# Minibinder variants against a Corynebacterium ABC transporter ATP-binding protein

The target surface covered by the binder combined helices, a stretch of strand and several loops on the ATP-binding protein of a Corynebacterium ABC transporter. The binder was a three-helix miniprotein of 67 residues.

Target sequence: MTSSLVADGIKIIRGNRVIINNFSSKLRSSDIVAMVGRNGAGKSTIMSALTGHLIPTEGKIHVLSDKKEENGDLSSSVAFVSQGRPLYSSITVEQHTRLARDINDSFNYQWAKEKIESLGISGKSKVSQLSGGQHTQVALIISLARNKKFMILDEPMADLDPVVKIWVRELLEQAAKEDGVGILVSSHTVSDLSAILTHLWVIEEGDLLASVAREEIDSQKDGAFEEFVLEHLTRKGL

Starting binder sequence: MFGFREELKALKKVKDPKKLRSIAKESKIAYKAAKKRIKEAGKSTPKDAQAIELLNKTVQRLKEVEQ

Backbone model:
Amino acid sequence: MTSSLVADGIKIIRGNRVIINNFSSKLRSSDIVAMVGRNGAGKSTIMSALTGHLIPTEGKIHVLSDKKEENGDLSSSVAFVSQGRPLYSSITVEQHTRLARDINDSFNYQWAKEKIESLGISGKSKVSQLSGGQHTQVALIISLARNKKFMILDEPMADLDPVVKIWVRELLEQAAKEDGVGILVSSHTVSDLSAILTHLWVIEEGDLLASVAREEIDSQKDGAFEEFVLEHLTRKGL
Amino acid sequence: MFGFREELKALKKVKDPKKLRSIAKESKIAYKAAKKRIKEAGKSTPKDAQAIELLNKTVQRLKEVEQ
Repeated sequence: MTSSLVADGIKIIRGNRVIINNFSSKLRSSDIVAMVGRNGAGKSTIMSALTGHLIPTEGKIHVLSDKKEENGDLSSSVAFVSQGRPLYSSITVEQHTRLARDINDSFNYQWAKEKIESLGISGKSKVSQLSGGQHTQVALIISLARNKKFMILDEPMADLDPVVKIWVRELLEQAAKEDGVGILVSSHTVSDLSAILTHLWVIEEGDLLASVAREEIDSQKDGAFEEFVLEHLTRKGL
Repeated sequence: MFGFREELKALKKVKDPKKLRSIAKESKIAYKAAKKRIKEAGKSTPKDAQAIELLNKTVQRLKEVEQ
């Protein structure tokens, strides 16, 4: 359990605007981190950089495994689930799962198939026929089946009913605790995940203002981390 | 906005022509459905554009691999 996704002195400029001024972070195996901040604080830009979709103007993002820097594209180690949670809607769930298998080298096809079936979702159903909750469940299963060291999720709980939110929380906790996946979530719905979070990252105006570890806070007072998370869910400092 | 960028990046790394033909077969199903919806609706949606892009990129990749 030694892999880390490391951002070191990241600066990102778009046009004449500095979007990310100075961002350094470390997402470790089995971490479950929530990133909070006001709209426009740079969260989506940070996620684009951490997934390898955007190259920083300054600084470096890399993966460490057993204290050694891995070579190669971040996409080989990081799976991203965007807010839309897109799936190809005009094919069946089974067809989509096979498509993902054929596109991704390390895809856990049998696990994905069994996990989807355990939800009562027929492989013969078209993706367009799934409920919003089922769509999210299938998208998350397929993303996890890509078998990446890290997973970054943008608004994974948005518009979900409570039963599906519980399922998502359990899925992410299992991935982190049992499979060592390092997880970063950017969401205004983080309260539903607060019980499983290991860290909170507070982002303001392109800067990482704080990285708060549950273990450091809870050693002093039971429930202190959950209180801290709740205070910041309504925008930092309110 | 991010769409299917991770899938498209991974597709660029696929080297096995048999896998690419399988991807093309499945993406053609999505492509045909998208074309039908565009014709019936008179406009394209982001989902329709995704399906068209997948097939186009797969065909392009297959040509590259078979050179």

All structures and binding changes came from computational prediction, and none was measured. Each variant carried one mutation and was compared with the design it was made from, the current lead.

## Contacts of the first and third helices

A10M was judged neutral for predicted binding. In the binder's first helix, Ala10 had only grazed target Ile103 and Asn104, whereas the longer methionine rested against target Ser75. Binder Lys13 gained a hydrogen bond to that serine, but binder Glu6 lost its packing against target Phe80. These changes may have offset each other, and the starting design remained the lead.

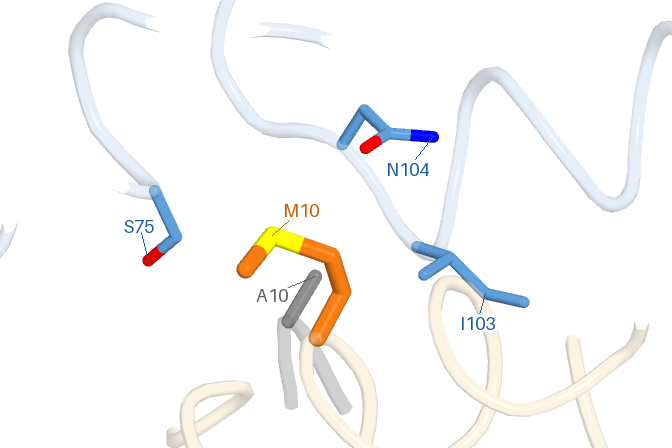
Close-up of A10M, with the old side chain in gray, the new one in orange, and target Ser75, Ile103 and Asn104 in blue. Dashes in these pictures mark polar contacts in a single prediction; the text counts only contacts that most of the models share.

The predicted outcome of Q50L was no real change in binding. Glutamine and leucine alike made only marginal contact with target Tyr88 from this third-helix position. Binder Ala51 came to rest on Tyr88, while binder Phe2 lost contact with target Ser48 and Ser82. The mutation was not kept.

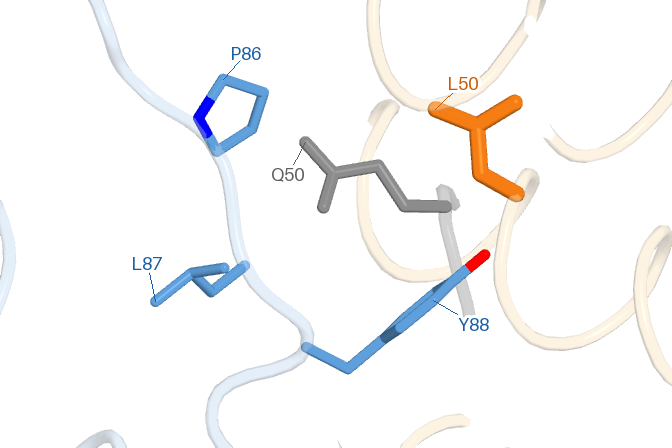
Q50L shown with target Pro86, Leu87 and Tyr88.

## The target's Tyr88 loop and neighboring helix

Variant A30E was predicted to be strongly affinity-enhancing and became the current lead. Ala30, in the binder's second helix, had scarcely reached target Ile91. Glutamate lay against target Tyr88 and Ser90 and hydrogen-bonded to the backbone of Ser89 and Ser90. A carboxylate is well suited to accepting hydrogen bonds from a loop's exposed amide groups, which probably explained the gain. Binder Lys47 also bonded to target Ser89 and binder Lys19 met target Asp102, although the binder's Phe2 and Phe4 lost some packing.

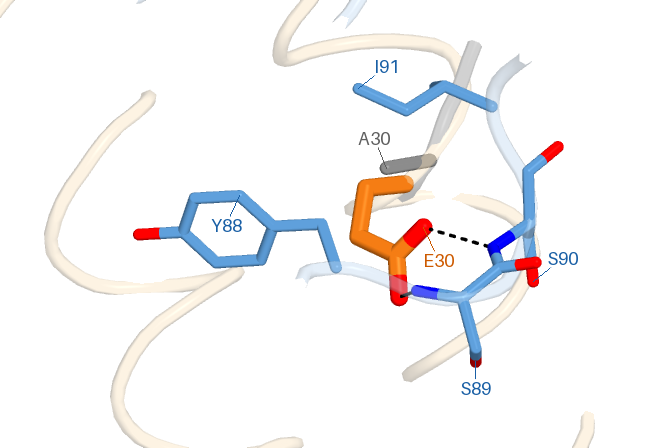
A30E shown with target Tyr88, Ser89, Ser90 and Ile91.

The E30H variant, modelled in complex with the target, appeared to be a much weaker binder. Histidine gave up the hydrogen bonds to the loop and settled against target Ile91, His96 and Leu99. That packing apparently could not replace the carboxylate's hold on the backbone, and the binder kept Glu30.

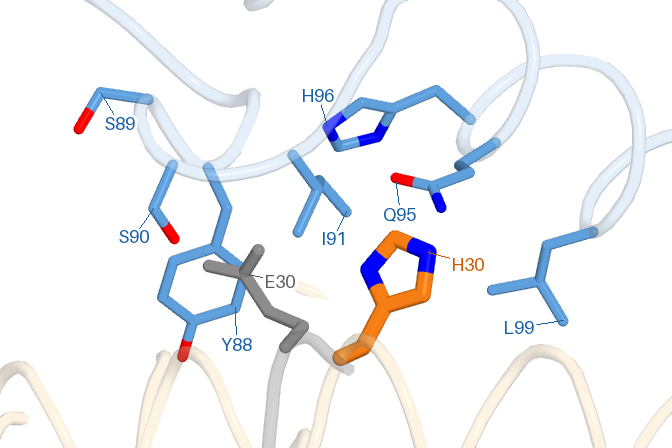
E30H shown with target Tyr88, Ser89, Ser90, Ile91, His96 and Leu99.

I23A counted as neutral for computed binding. Ile23, in the binder's second helix, had nestled against target Leu99, Asp102 and Ile103, all of which alanine hardly reached. The isoleucine's packing thus seemed to contribute less than its appearance suggested. The current lead was unchanged.

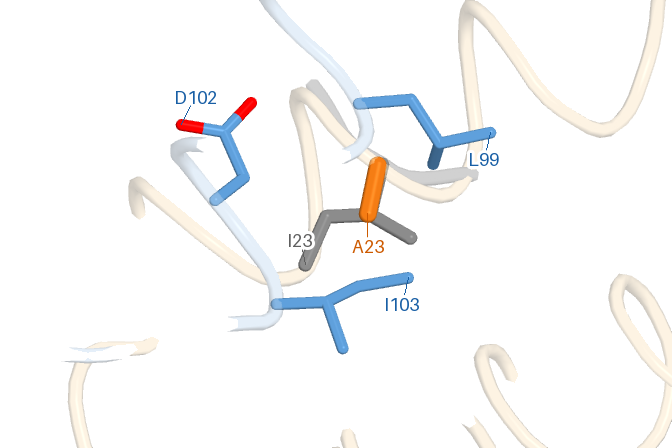
I23A shown with target Leu99, Asp102 and Ile103.

## The target strand around Phe80

The outcome of E6Q was a predicted gain in binding. Binder Glu6, in the first helix, had bonded to the target's Phe80 backbone and Arg146 in the starting model, but in the current lead it merely rested on target Ser75. Glutamine retained that contact and hydrogen-bonded to Arg146 and the backbone of target Val78 and Phe80. An amide can both donate and accept hydrogen bonds, which probably suited the strand better than a carboxylate did. Binder Glu7 also gained packing against target Tyr88. This variant, carrying A30E and E6Q, became the current lead.

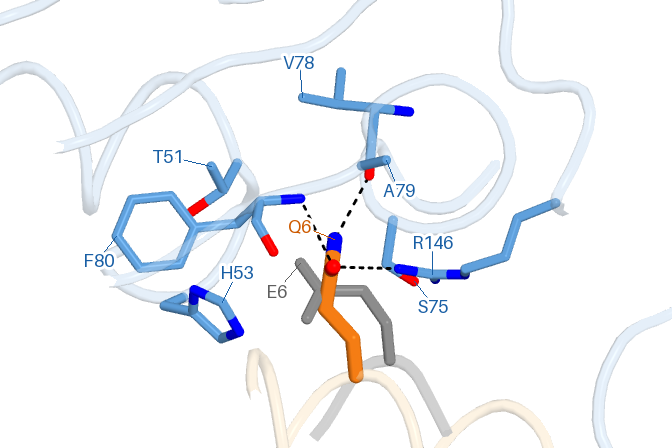
E6Q shown with target Ser75, Val78, Phe80 and Arg146.

## The face of the binder's second helix

Variant I23A, now made in the new lead, was again predicted to be affinity-preserving. Alanine once more lost most of the contact with target Leu99, Asp102 and Ile103. Binder Leu11 met Ile103 and binder Glu26 met Leu99, but the earlier variant had tolerated alanine without such additions. The binder retained Ile23.

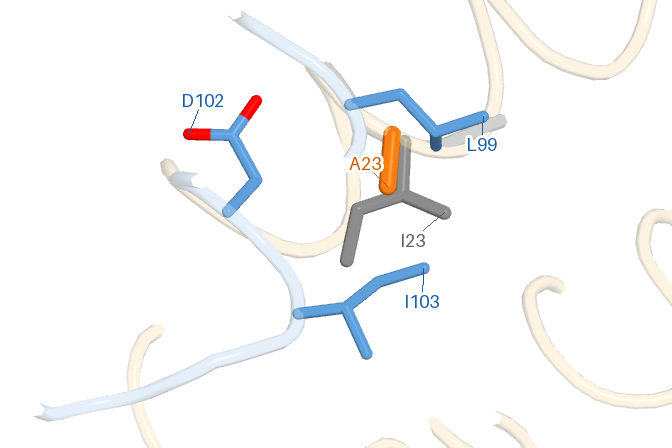
I23A shown beside target Leu99, Asp102 and Ile103.

Modelled with the target, the I23H variant seemed to bind far more weakly and was set aside. Histidine touched the same target residues as isoleucine, namely Leu99, Asp102 and Ile103, so the contacts did not explain the loss. Since alanine was tolerated, one possibility was that fitting a rigid, polar ring against this largely hydrophobic patch cost more than leaving the space empty.

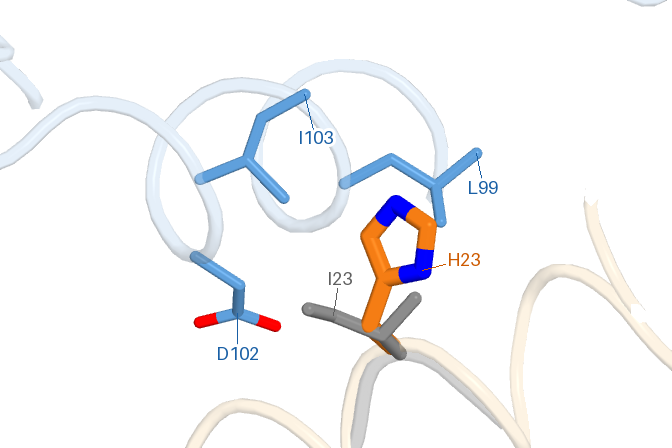
I23H shown with target Leu99, Asp102 and Ile103.

E30Y was judged a heavy loser for predicted binding and was not kept. Tyrosine abandoned the backbone of target Ser89 and Ser90, lay against target Ile91 and Leu99, and hydrogen-bonded to the backbone of target Gln95. The binder shifted, separating its Phe2 from target Phe80 and its Glu7 from target Tyr88. As with histidine, a ring appeared unable to reproduce glutamate's fit to the loop.

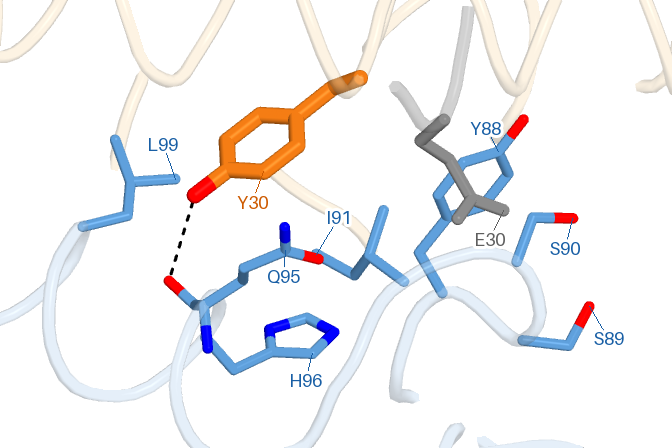
E30Y shown with target Tyr88, Ser89, Ser90, Ile91, Gln95 and Leu99.

The computed outcome of E30D was a large loss of binding, so the binder kept Glu30. The variant could not be placed reliably on the target, leaving its contacts unknown. Aspartate carries the same charge as glutamate but is one methylene shorter, which suggested that the carboxylate needed the full reach to engage the loop backbone.

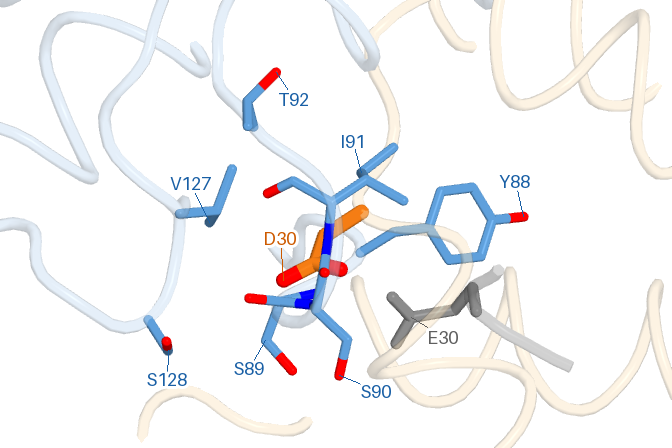
E30D laid onto the earlier design's pose, with target Tyr88, Ser89, Ser90 and Ile91.

## The middle of the binder's first helix

Variant K9E was classed as affinity-preserving in the prediction. Binder Lys9 had formed a salt bridge with target Asp73 and a hydrogen bond to the backbone of target Gly52. Glutamate lost both and put a negative charge near Asp73. The contacts did not account for this tolerance, although surrounding water may have screened the charges. The mutation was not carried forward.

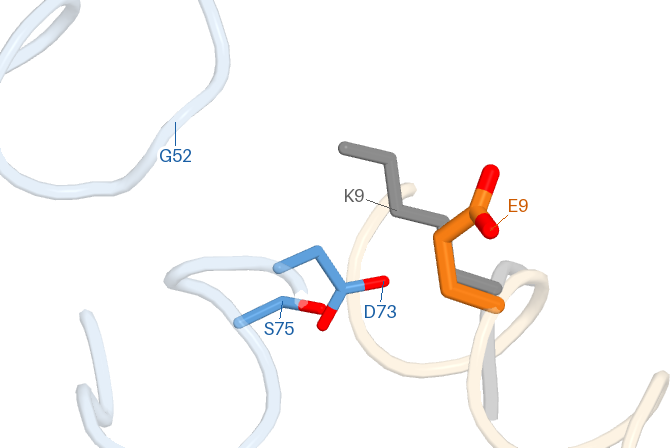
K9E shown with target Gly52, Asp73 and Ser75.

In the modelled complex, the A10Y variant appeared to be a much weaker binder and was dropped. In the current lead, binder Ala10 sat against target Ile103, and tyrosine extended that contact to target Asn104 and Asp105. However, the binder moved, and its Gln6 lost the bond to the target's Phe80 backbone while its Glu7 parted from target Tyr88. Flexible methionine had been tolerated in the starting design, so the rigid bulk of the ring was a likely cause.

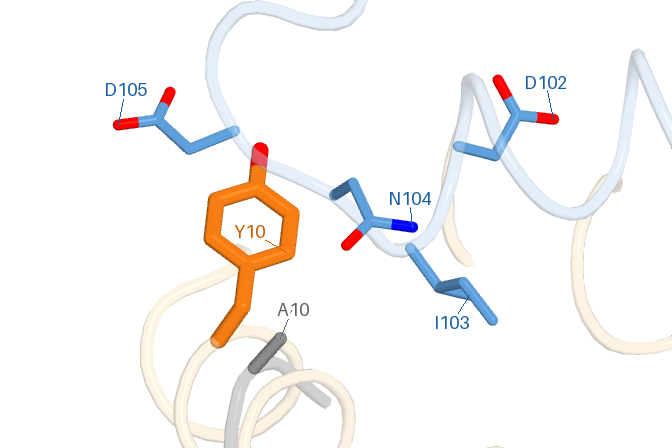
A10Y shown with target Asp102, Ile103, Asn104 and Asp105.

## Around target Tyr88

E30Q ranked as a loser for predicted binding, leaving the lead unchanged. Glutamine preserved the packing against target Tyr88 and Ser90 and bonded to both the backbone and side chain of Ser90. It lost the backbone bond to target Ser89, however, and binder Lys47 also let go of that serine. Matching glutamate's length apparently preserved only part of its contribution.

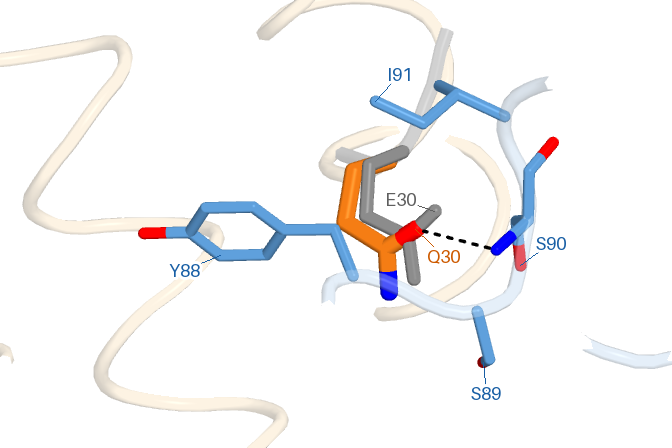
E30Q shown with target Tyr88, Ser89, Ser90 and Ile91.

The predicted outcome of L54R was a large loss of binding. Leu54, in the binder's third helix, had rested on target Tyr88, and arginine maintained that contact while adding a hydrogen bond to it. Binder Arg37 lost its bond to target Ser90, but other contacts formed, so the contacts alone did not explain the result. Partly burying a charge in place of leucine may have been costly. The binder kept Leu54.

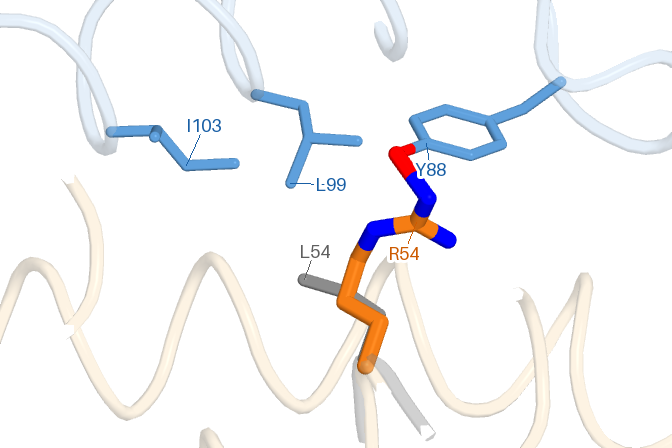
L54R shown with target Tyr88, Leu99 and Ile103.

Variant E30L was computed to be affinity-lowering and was not retained. Leucine lay against target Tyr88 and Ile91, but its side chain could not hydrogen-bond to the loop. Binder Phe4 gained packing against target Tyr88, His96 and Leu99, while binder Glu7 and Ala10 lost contacts. Hydrophobic packing seemed to compensate only partly for the missing backbone bonds.

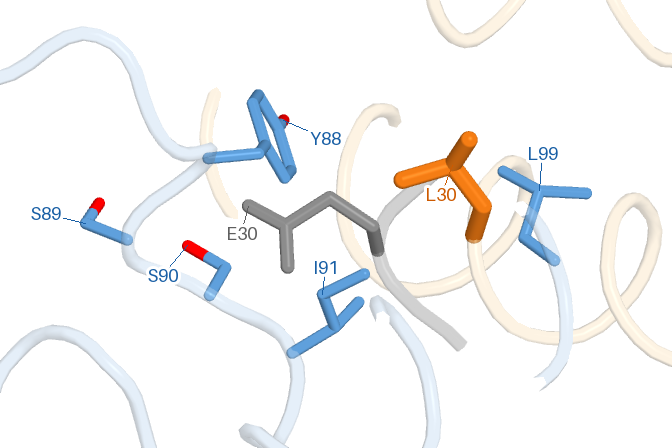
E30L shown with target Tyr88, Ser89, Ser90, Ile91 and Leu99.

## The target helix at Gln95 and Leu99

The E26K variant, modelled with the target, seemed no different as a binder. Glu26, in the binder's second helix, had touched target Gln95 and formed a salt bridge with target Arg98. Lysine lost the bridge but lay along target Gln95 and Leu99. Either the charge pair contributed little or the added packing offset its loss. The current lead stood.

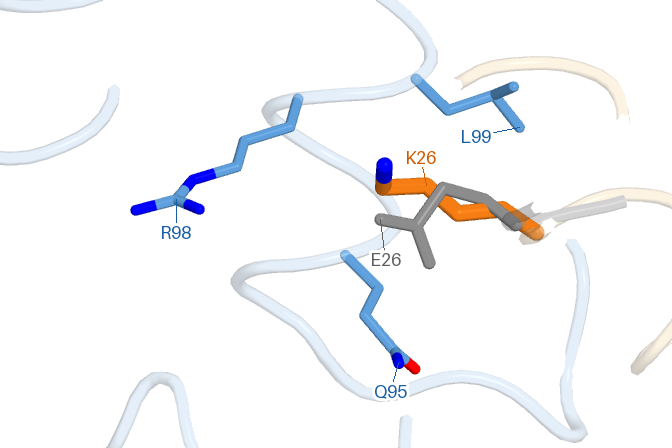
E26K shown with target Gln95, Arg98 and Leu99.

E26I was judged a winner for predicted binding and was carried forward. Isoleucine also gave up the salt bridge to target Arg98, but it fitted against target Ile91, Gln95 and Leu99. Together with the neutral lysine result, this suggested that the site rewarded branched, nonpolar bulk between Ile91 and Leu99 more than either charge.

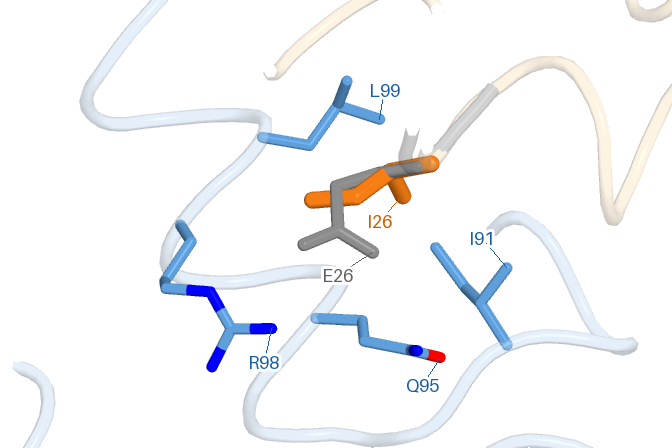
E26I shown with target Ile91, Gln95, Arg98 and Leu99.

## The whole interface

The best design overall combined E6Q, E26I and A30E. It was predicted to bind far better than the starting design, and its interface was modelled with confidence.

Final binder sequence: MFGFRQELKALKKVKDPKKLRSIAKISKIEYKAAKKRIKEAGKSTPKDAQAIELLNKTVQRLKEVEQ

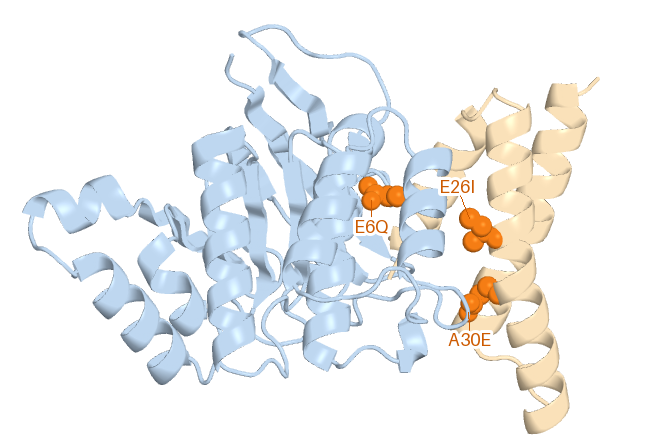
The final complex, with the target in pale blue, the binder in pale orange, and the side chains changed by E6Q, E26I and A30E as orange spheres.

The predictions favored a binder that hydrogen-bonded to exposed target backbone and covered the hydrophobic surface nearby. The clearest preference was for glutamate at binder position 30, facing target Ser89 and Ser90, where every shorter, neutral or aromatic alternative tested fared worse. Glutamine was preferred to glutamate at binder position 6, against the backbone of target Val78 and Phe80. Isoleucine was favored at binder position 26, between target Ile91 and Leu99, and leucine at binder position 54, on target Tyr88.

The predictions argued against tyrosine at binder position 10, histidine at 23 and arginine at 54, even though each maintained or added contacts. Small or aliphatic side chains suited positions 10 and 23, beside target Ile103. Salt bridges to target Asp73 and Arg98 could each be given up at little predicted cost, making them a lower priority than the backbone hydrogen bonds and well-fitted nonpolar packing.